Interface edits in a minibinder against a STAS/SEC14 domain-containing protein

The binder covered a surface of loops and helices on a STAS/SEC14 domain-containing protein from Gammaproteobacteria, with a largely hydrophobic centre and several charged side chains around it.

Target sequence: MKYKAAFSLNLNQQVLVVTALGVWTIADAKDYVRQLRALVQPIMAQSWAIIMDTTCWKMCPADVFALLQDNTRWCFEHNLLMAVTILPDDQLLQWQFSKATAIAKPEGFISQTAADLVTARQMVRAAGYSLSD

Starting design, a 94-residue minibinder: SSSSSSSGSASAEDRAENRELVEIMLDVLDDTLDFIKNEGLSRRERRKIVRSVRKKVRYALRYLKENGGTDEDLQEVRDAYADFLDEVDEADNQ

Backbone model:
């Protein structure tokens, strides 16, 4: 396979851990949305949290950010109440991501950034979400 | 059919992937230019954005070189990047 995987998803109790990698196509983004929505089905009746590790994310076309905004709205409608993002050292991606997530948030929603995955896990635990080591 | 068609499907797949990367890089350059022109960025903020773009262009060119990108693929990215830089300079000098 020429391309490395564009993402990995790991559901850990109440917390979905997302790793975004490399260059995303619109097909990658659609596949991400489909898999994310399927994976959270068992937990989405109650509050859940997401950790998004975007440190290895390189670029994607504008269509991807529109799709991600749509998916953020879906997640808010299905009890996502906390997000911790690990941002790349990439000012353009940071600004694009901030615009893609700049939609109306549910009451009580917590949005934070973390320097690394260890800190991100500590933050979601501190907010009351369970996950294993 | 061409004499390279049996090996061409792997090579054709590589060419399609490389063309998709080129198209994404060009889209990113266009989108970023619109962002710079429309967001009221300070000169310092624009320099950070341009530095980010340079890193992405370097990544795309390296990928193309390592994965059988044609001279045309490489030149198209280089030309689009040069045009982007010229447009940023023009915006700075308005």
């Amino acid at each position: 396979m020429k391309y490395k995987a564009a993402f990995s998803l790991n559901l850990n109790q109440q917390v979905l851990v997302v790793t975004a990698l490399g260059v995303w196509t619109i097909a990658d983004a659609k596949d991400y949305v489909r898999q994310l929505r399927a994976l959270v089905q068992p937990i989405m009746a109650q509050s859940w949290a997401i950790i998004m590790d975007t440190t290895c994310w390189k670029m994607c076309p504008a269509d991807v950010f529109a799709l991600l905004q749509d998916n953020t709205r879906w997640c808010f409608e299905h009890n996502l109440l906390m997000a911790v993002t690990i941002l790349p050292d990439d000012q353009l991606l940071q600004w694009q991501f901030s615009k893609a997530t700049a939609i109306a948030k549910p009451e009580g929603f917590i949005s934070q950034t973390a320097a690394d995955l260890v800190t991100a896990r500590q933050m979601v635990r501190a907010a009351g979400y369970s996950l294993s080591d | 059919s061409s004499s390279s068609s049996s090996s061409g499907s792997a090579s054709a797949e590589d060419r399609a992937e490389n063309r998709e990367l080129v198209e994404i890089m060009l889209d990113v350059l266009d989108d970023t230019l619109d962002f710079i022109k429309n967001e009221g960025l300070s000169r310092r903020e624009r320099r950070k954005i341009v530095r980010s773009v340079r890193k992405k262009v370097r990544y795309a060119l390296r990928y193309l070189k390592e994965n059988g990108g044609t001279d045309e693929d490489l030149q198209e990215v280089r030309d689009a990047y040069a045009d982007f830089l010229d447009e940023v300079d023009e915006a700075d000098n308005q």

On binder helix 2, Leu21, Ile24, Met25 and Val28 lay over a patch formed by target Val23, Thr25, Met59, Cys60 and Pro61. On helix 3, Ile49 met target Gln91 and Leu92, and Lys56 paired with target Asp90. Target Tyr3 and Trp95 marked the two ends of the site. All structures and effects were computed rather than measured, each effect by comparing how a structure prediction model rated the interfaces.

Mutant 1. Modeling suggested that, upon Leu21Ile and Val28Ile, the binder lost affinity for the target. The isoleucines still touched target Val23 and Met59, respectively, but binder Ile24 lost target Thr25, and the salt bridge from binder Glu39 to target Lys99 disappeared. The altered side-chain shapes may have shifted helix 2. Neither edit was kept.

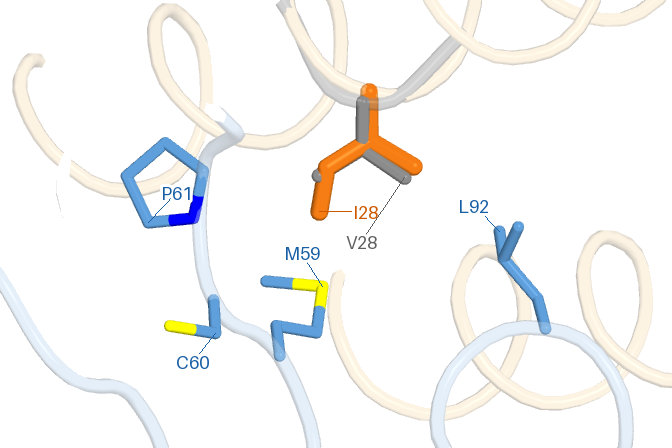
Val28Ile, with the old side chain in gray, the new one in orange, and target Met59, Cys60, Pro61 and Leu92 in blue. Each close-up shows one of several predicted models, with close polar atoms joined by dashes; the text counts only contacts that most of the models share.

Mutant 2. Under Phe35Ala and Tyr63Leu, interaction with the target was predicted to be favoured. Binder Tyr63 had only grazed target Lys2, whereas Leu63 rested against Met1 and Tyr3, plausible partners for a nonpolar side chain. Ala35 still reached target Trp95, as binder Glu39 now did too. Either edit could have been responsible, and this mutant became the best design so far.

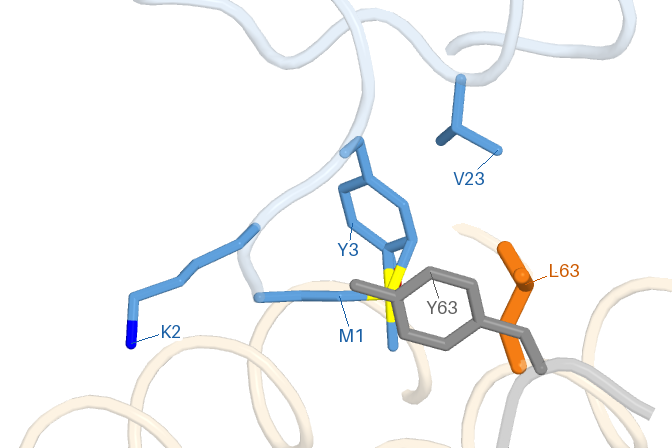
Tyr63Leu beside target Met1, Lys2, Tyr3 and Val23.

Mutant 3. Following Glu17Ile and Leu21Phe, the modelled complex was less stable. Binder Glu17 had lain against target Met1, while Ile17 merely brushed Lys2. Phe21 stayed on target Val23, but binder Ile24 lost target Cys60, possibly because the ring crowded the central patch. Both edits were dropped.

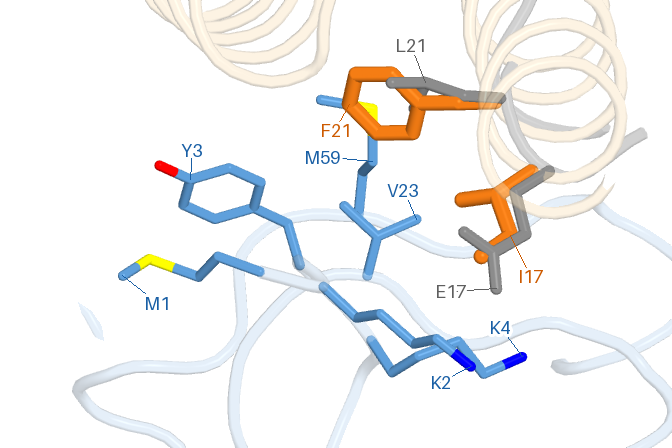
Leu21Phe and Glu17Ile near target Met1, Lys2, Tyr3 and Val23.

Mutant 4. Upon Ile24Val and Asn67His, the binder was predicted to retain its affinity. His67 reached target Tyr3, where asparagine had made no lasting contact, and binder Glu17 and Asn18 also engaged Tyr3. The shorter Val24, however, gave up target Cys60 and Pro61. Gains and losses may have cancelled, and the best design so far was unchanged.

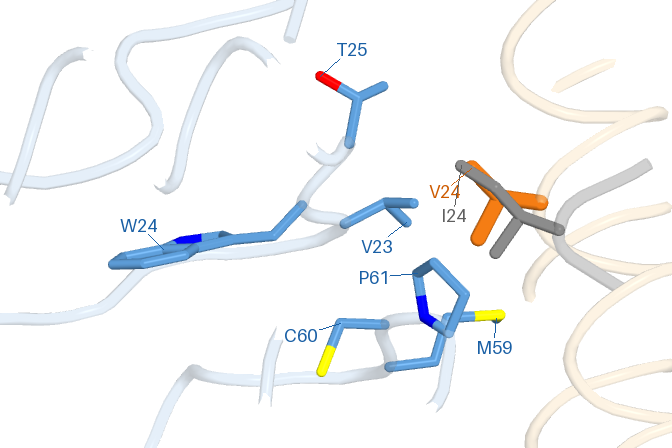
Ile24Val among target Val23, Thr25, Met59, Cys60 and Pro61.

Mutant 5. With Ile49Phe and Asn67His, the computed interaction was favoured. Phe49 preserved the isoleucine's contacts with target Gln91 and Leu92 and extended to Trp95, a suitable neighbour for an aromatic ring. His67 again met target Tyr3, and binder Glu17 gained a backbone hydrogen bond to that residue. With both ends of the site more fully covered, neither edit could be credited alone. Both entered the best design so far.

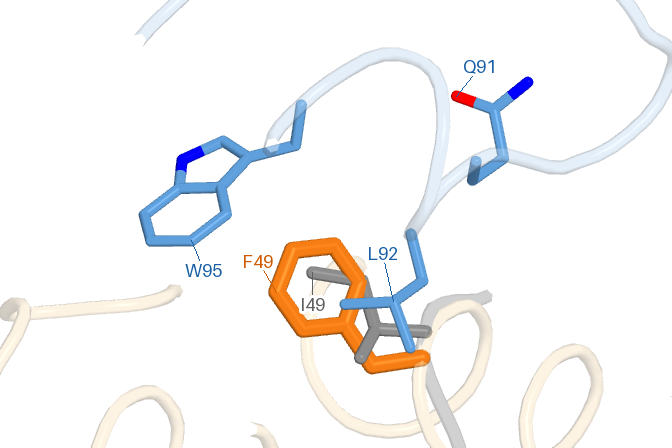
Ile49Phe beside target Gln91, Leu92 and Trp95.

Mutant 6. Following Glu17Ala and Ile24Val, the complex was predicted to be about equally stable. Ala17 let go of target Met1 and Lys2 but kept its backbone hydrogen bond to Tyr3, which needs no long side chain. Val24 lost only target Thr25 this time, and binder Leu21 gained target Tyr3. The pair was not carried forward.

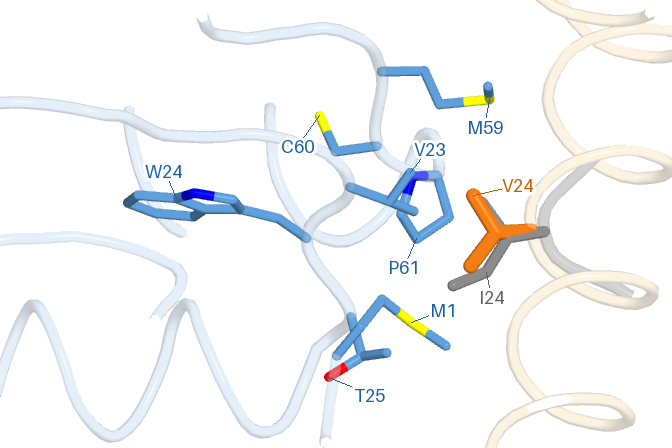
Ile24Val with target Val23, Thr25, Met59 and Pro61.

Mutant 7. Modeling indicated that Asp31Leu and Phe49Leu cost the binder affinity. Leu31 exchanged a hydrogen bond to the backbone of target Ala62 for packing against Ala62 and Gln96, while Leu49 fell short of target Trp95. The new packing apparently did not offset these losses, and the edits were discarded.

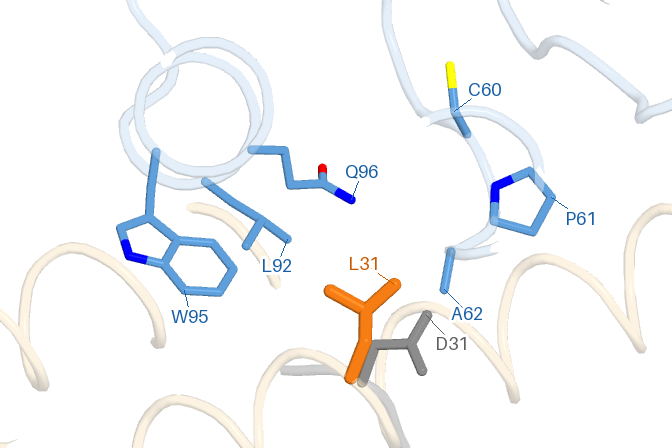
Asp31Leu near target Pro61, Ala62, Trp95 and Gln96.

Mutant 8. Under Glu20Arg and Leu41His, the predicted interaction was essentially unaffected. Arg20 left target Thr25 and only skimmed Met1, whereas His41 settled against target Trp95, which leucine had scarcely reached. These positions may be tolerant, or the changes may have balanced. Neither was adopted.

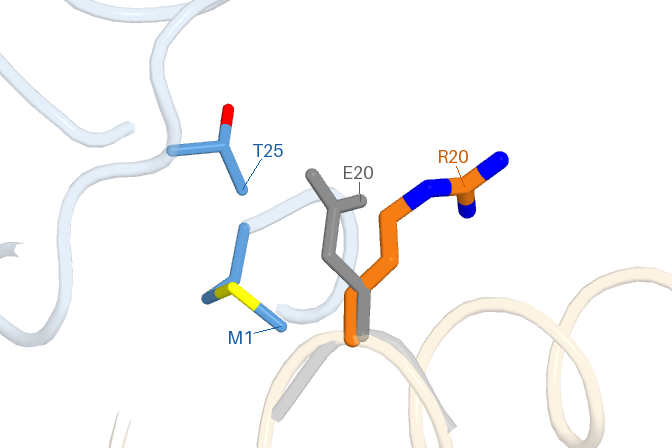
Glu20Arg with target Met1 and Thr25.

Mutant 9. After Asn18Asp and Tyr59Trp, the complex was computed to be less stable. Trp59 added target Met59 to the tyrosine's partners, Val23 and Lys58. Asp18, however, lost the asparagine's hydrogen bonds to target Tyr3, and binder Glu17 also loosened its hold there. Exchanging a neutral amide for a charge may have outweighed the larger ring. The mutant was set aside.

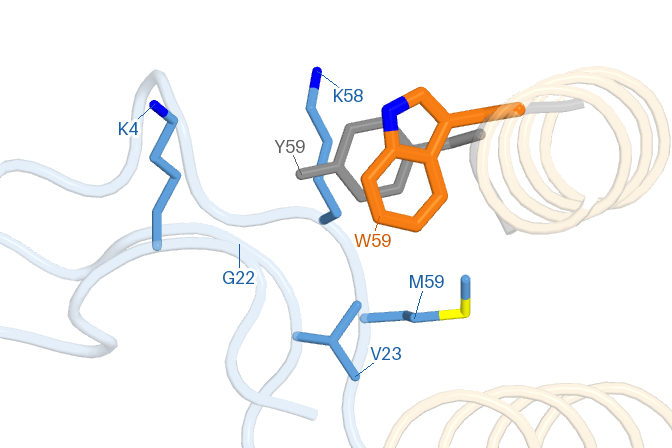
Tyr59Trp beside target Val23, Lys58 and Met59.

Mutant 10. Modeling suggested that, upon Asp31Tyr and Lys56Leu, the binder retained its affinity. Leu56 lay against target Lys58, Met59 and Leu93 but lacked the lysine's salt bridge to Asp90 and hydrogen bond to the Lys58 backbone. Tyr31, replacing an aspartate bonded only to target Ala62, spread over Pro61, Ala62, Phe65, Trp95 and Gln96 and hydrogen-bonded to Cys60 and Gln96. It may have compensated for the missing lysine. Neither edit was kept.

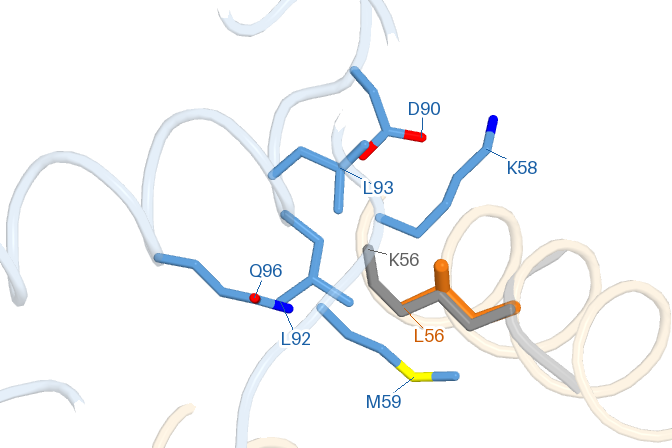
Lys56Leu among target Lys58, Met59, Asp90 and Leu93.

Mutant 11. Under Leu21Val and Leu41Met, interaction was expected to be disfavoured. The shorter Val21 touched target Tyr3 instead of Val23, and binder Glu17 slipped off target Met1. Met41 lost even the leucine's faint contact with target Trp95. Withdrawal from Val23 was one plausible cause, and the best design so far stood.

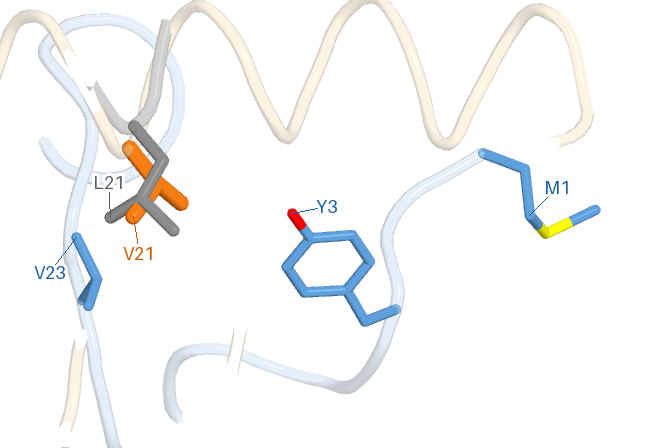
Leu21Val near target Met1, Tyr3 and Val23.

Mutant 12. Following Phe49Met and Lys56Met, the modelled complex was far less stable. Met49 reached the same target residues as phenylalanine, though with a flexible chain in place of a flat ring. Met56 preserved hydrophobic packing but lost the polar links to target Asp90 and the Lys58 backbone. That loss, with little to offset it, probably contributed. The pair was rejected.

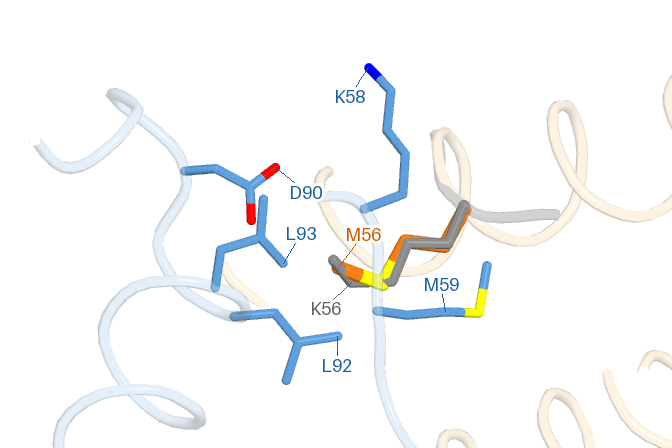
Lys56Met beside target Lys58, Met59, Asp90 and Leu92.

Mutant 13. Upon Ser4Asp and Lys56Glu, the binder's predicted affinity fell sharply. Binder position 4 had no persistent target contact before or after, which pointed to Glu56. This residue still touched target Lys58 and Met59, but it forfeited the salt bridge and backbone hydrogen bond and put a negative charge where target Asp90 had met a positive one. Both edits were dropped.

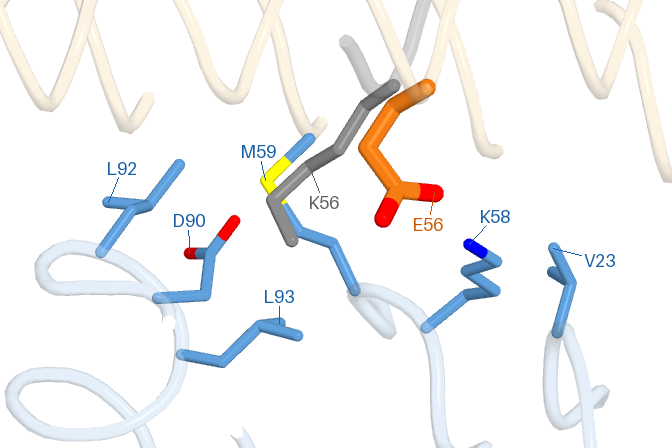
Lys56Glu with target Lys58, Met59 and Asp90.

Mutant 14. With Asp31Glu and Tyr59Arg, the computed interaction was disfavoured. Glu31 maintained the bond to target Ala62 and added one to Gln96. Arg59 lost target Val23 and brought a positive charge close to Lys58, suggesting repulsion, while binder Glu17 lost its hydrogen bonds to target Lys2 and Tyr3. The mutant went no further.

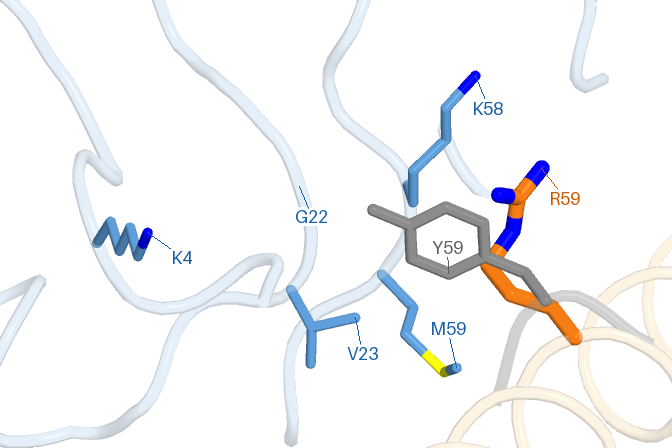
Tyr59Arg near target Lys4, Val23 and Lys58.

Mutant 15. After Thr32Leu and His67Ile, the complex was predicted to be much less stable. Leu32 still met target Leu92 and Ile67 still met Tyr3, so the direct contacts did not explain the size of the drop. Binder Glu17 and Asn18 did lose hydrogen bonds to target Tyr3, hinting at an indirect disturbance. Neither edit was retained.

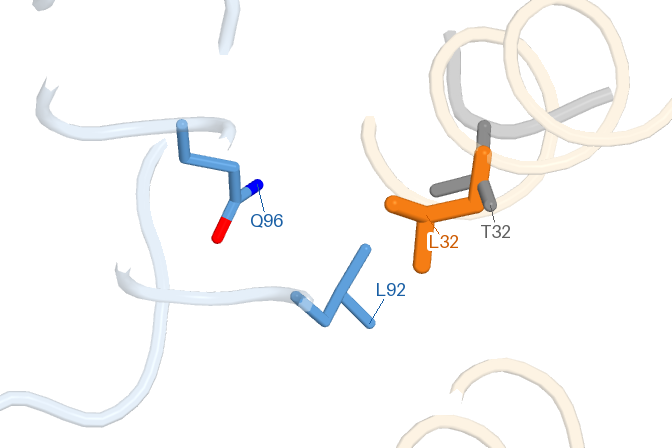
Thr32Leu beside target Leu92 and Gln96.

Mutant 16. Modeling suggested that, upon Ser1Asn and Phe49Leu, the binder lost affinity. Leu49 held target Gln91 and Leu92 but again missed Trp95. Because binder position 1 lay outside the interface, removal of the phenylalanine ring was the likely cause, consistent with mutant 7. The best design so far remained in place.

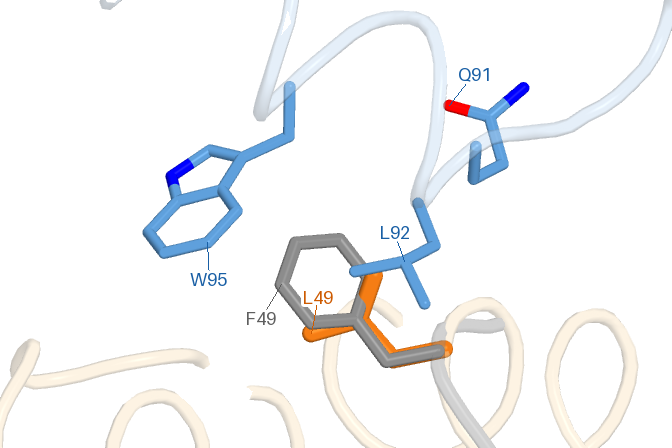
Phe49Leu with target Gln91, Leu92 and Trp95.

Mutant 17. Under Ile24Met and Phe49His, interaction was predicted to be strongly disfavoured. Met24 matched all the isoleucine's contacts. His49 kept target Leu92 and Trp95 but lost Gln91, and binder Glu17 retreated from target Lys2. A smaller, polar ring may have suited this hydrophobic spot poorly, although a cost from the flexible methionine could not be excluded. Both were discarded.

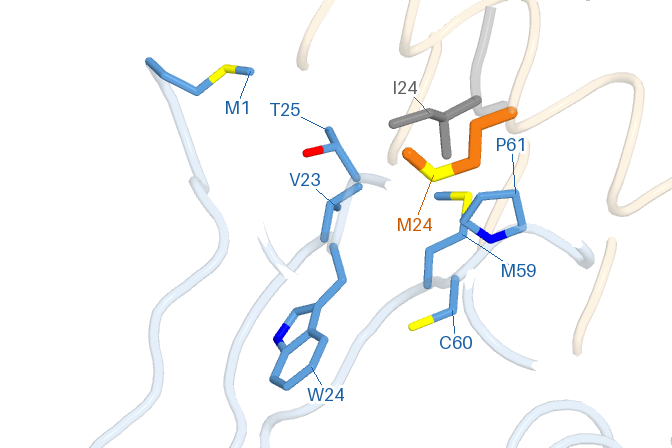
Ile24Met among target Val23, Thr25, Met59, Cys60 and Pro61.

Mutant 18. Following Leu21Met and Lys56Arg, the modelled complex was less stable. Arg56 reproduced the lysine's interactions, including the salt bridge to target Asp90, and Met21 added target Tyr3 to Val23. These contacts offered no explanation, although binder Glu17 lost its hold on target Met1 and its hydrogen bonds to Lys2 and Tyr3. The edits were not adopted.

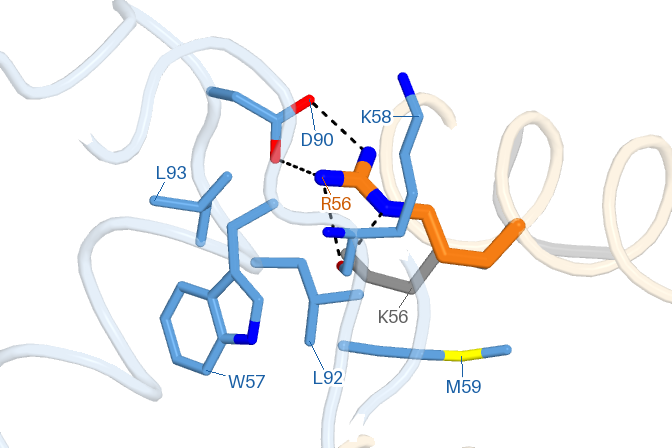
Lys56Arg beside target Lys58, Met59, Asp90 and Leu92.

The best design overall was mutant 5, which carried Phe35Ala, Ile49Phe, Tyr63Leu and Asn67His. It was predicted to bind better than the starting design, and its interface was modelled with confidence.

Final sequence: SSSSSSSGSASAEDRAENRELVEIMLDVLDDTLDAIKNEGLSRRERRKFVRSVRKKVRYALRLLKEHGGTDEDLQEVRDAYADFLDEVDEADNQ

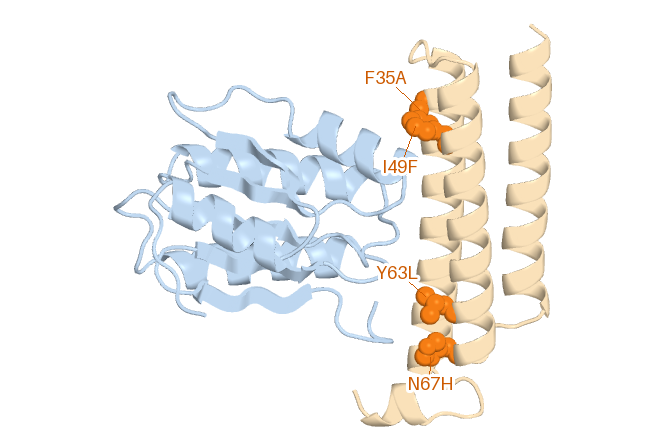
The whole final complex, with the target in pale blue, the binder in pale orange, and side chains that differ from the start as orange spheres.

At the centre of this target, the predictions favoured aliphatic binder side chains, with Leu21, Ile24, Met25 and Val28 covering the patch around target Val23 and Met59. Valine was tolerated at position 24, whereas every mutant that replaced Leu21 fared worse, although always alongside another edit. Binder position 49 was best served by phenylalanine, a large nonpolar ring spanning target Gln91, Leu92 and Trp95, while alanine sufficed at position 35. Position 56 favoured lysine, which combined hydrophobic packing with polar bonds to target Asp90 and the Lys58 backbone. Its replacement was tolerated only when leucine came together with binder Tyr31.

Around target Tyr3, the preferred arrangement had binder Leu63 and His67 supplying packing and residues 17 and 18 supplying hydrogen bonds, though their separate contributions were not resolved. The predictions argued most clearly against an acid at binder position 56 and a smaller side chain at 49. More tentatively, they favoured avoiding a positive charge at binder position 59, next to target Lys58, and any edit that loosened the hydrogen bonding to the target's N-terminal residues.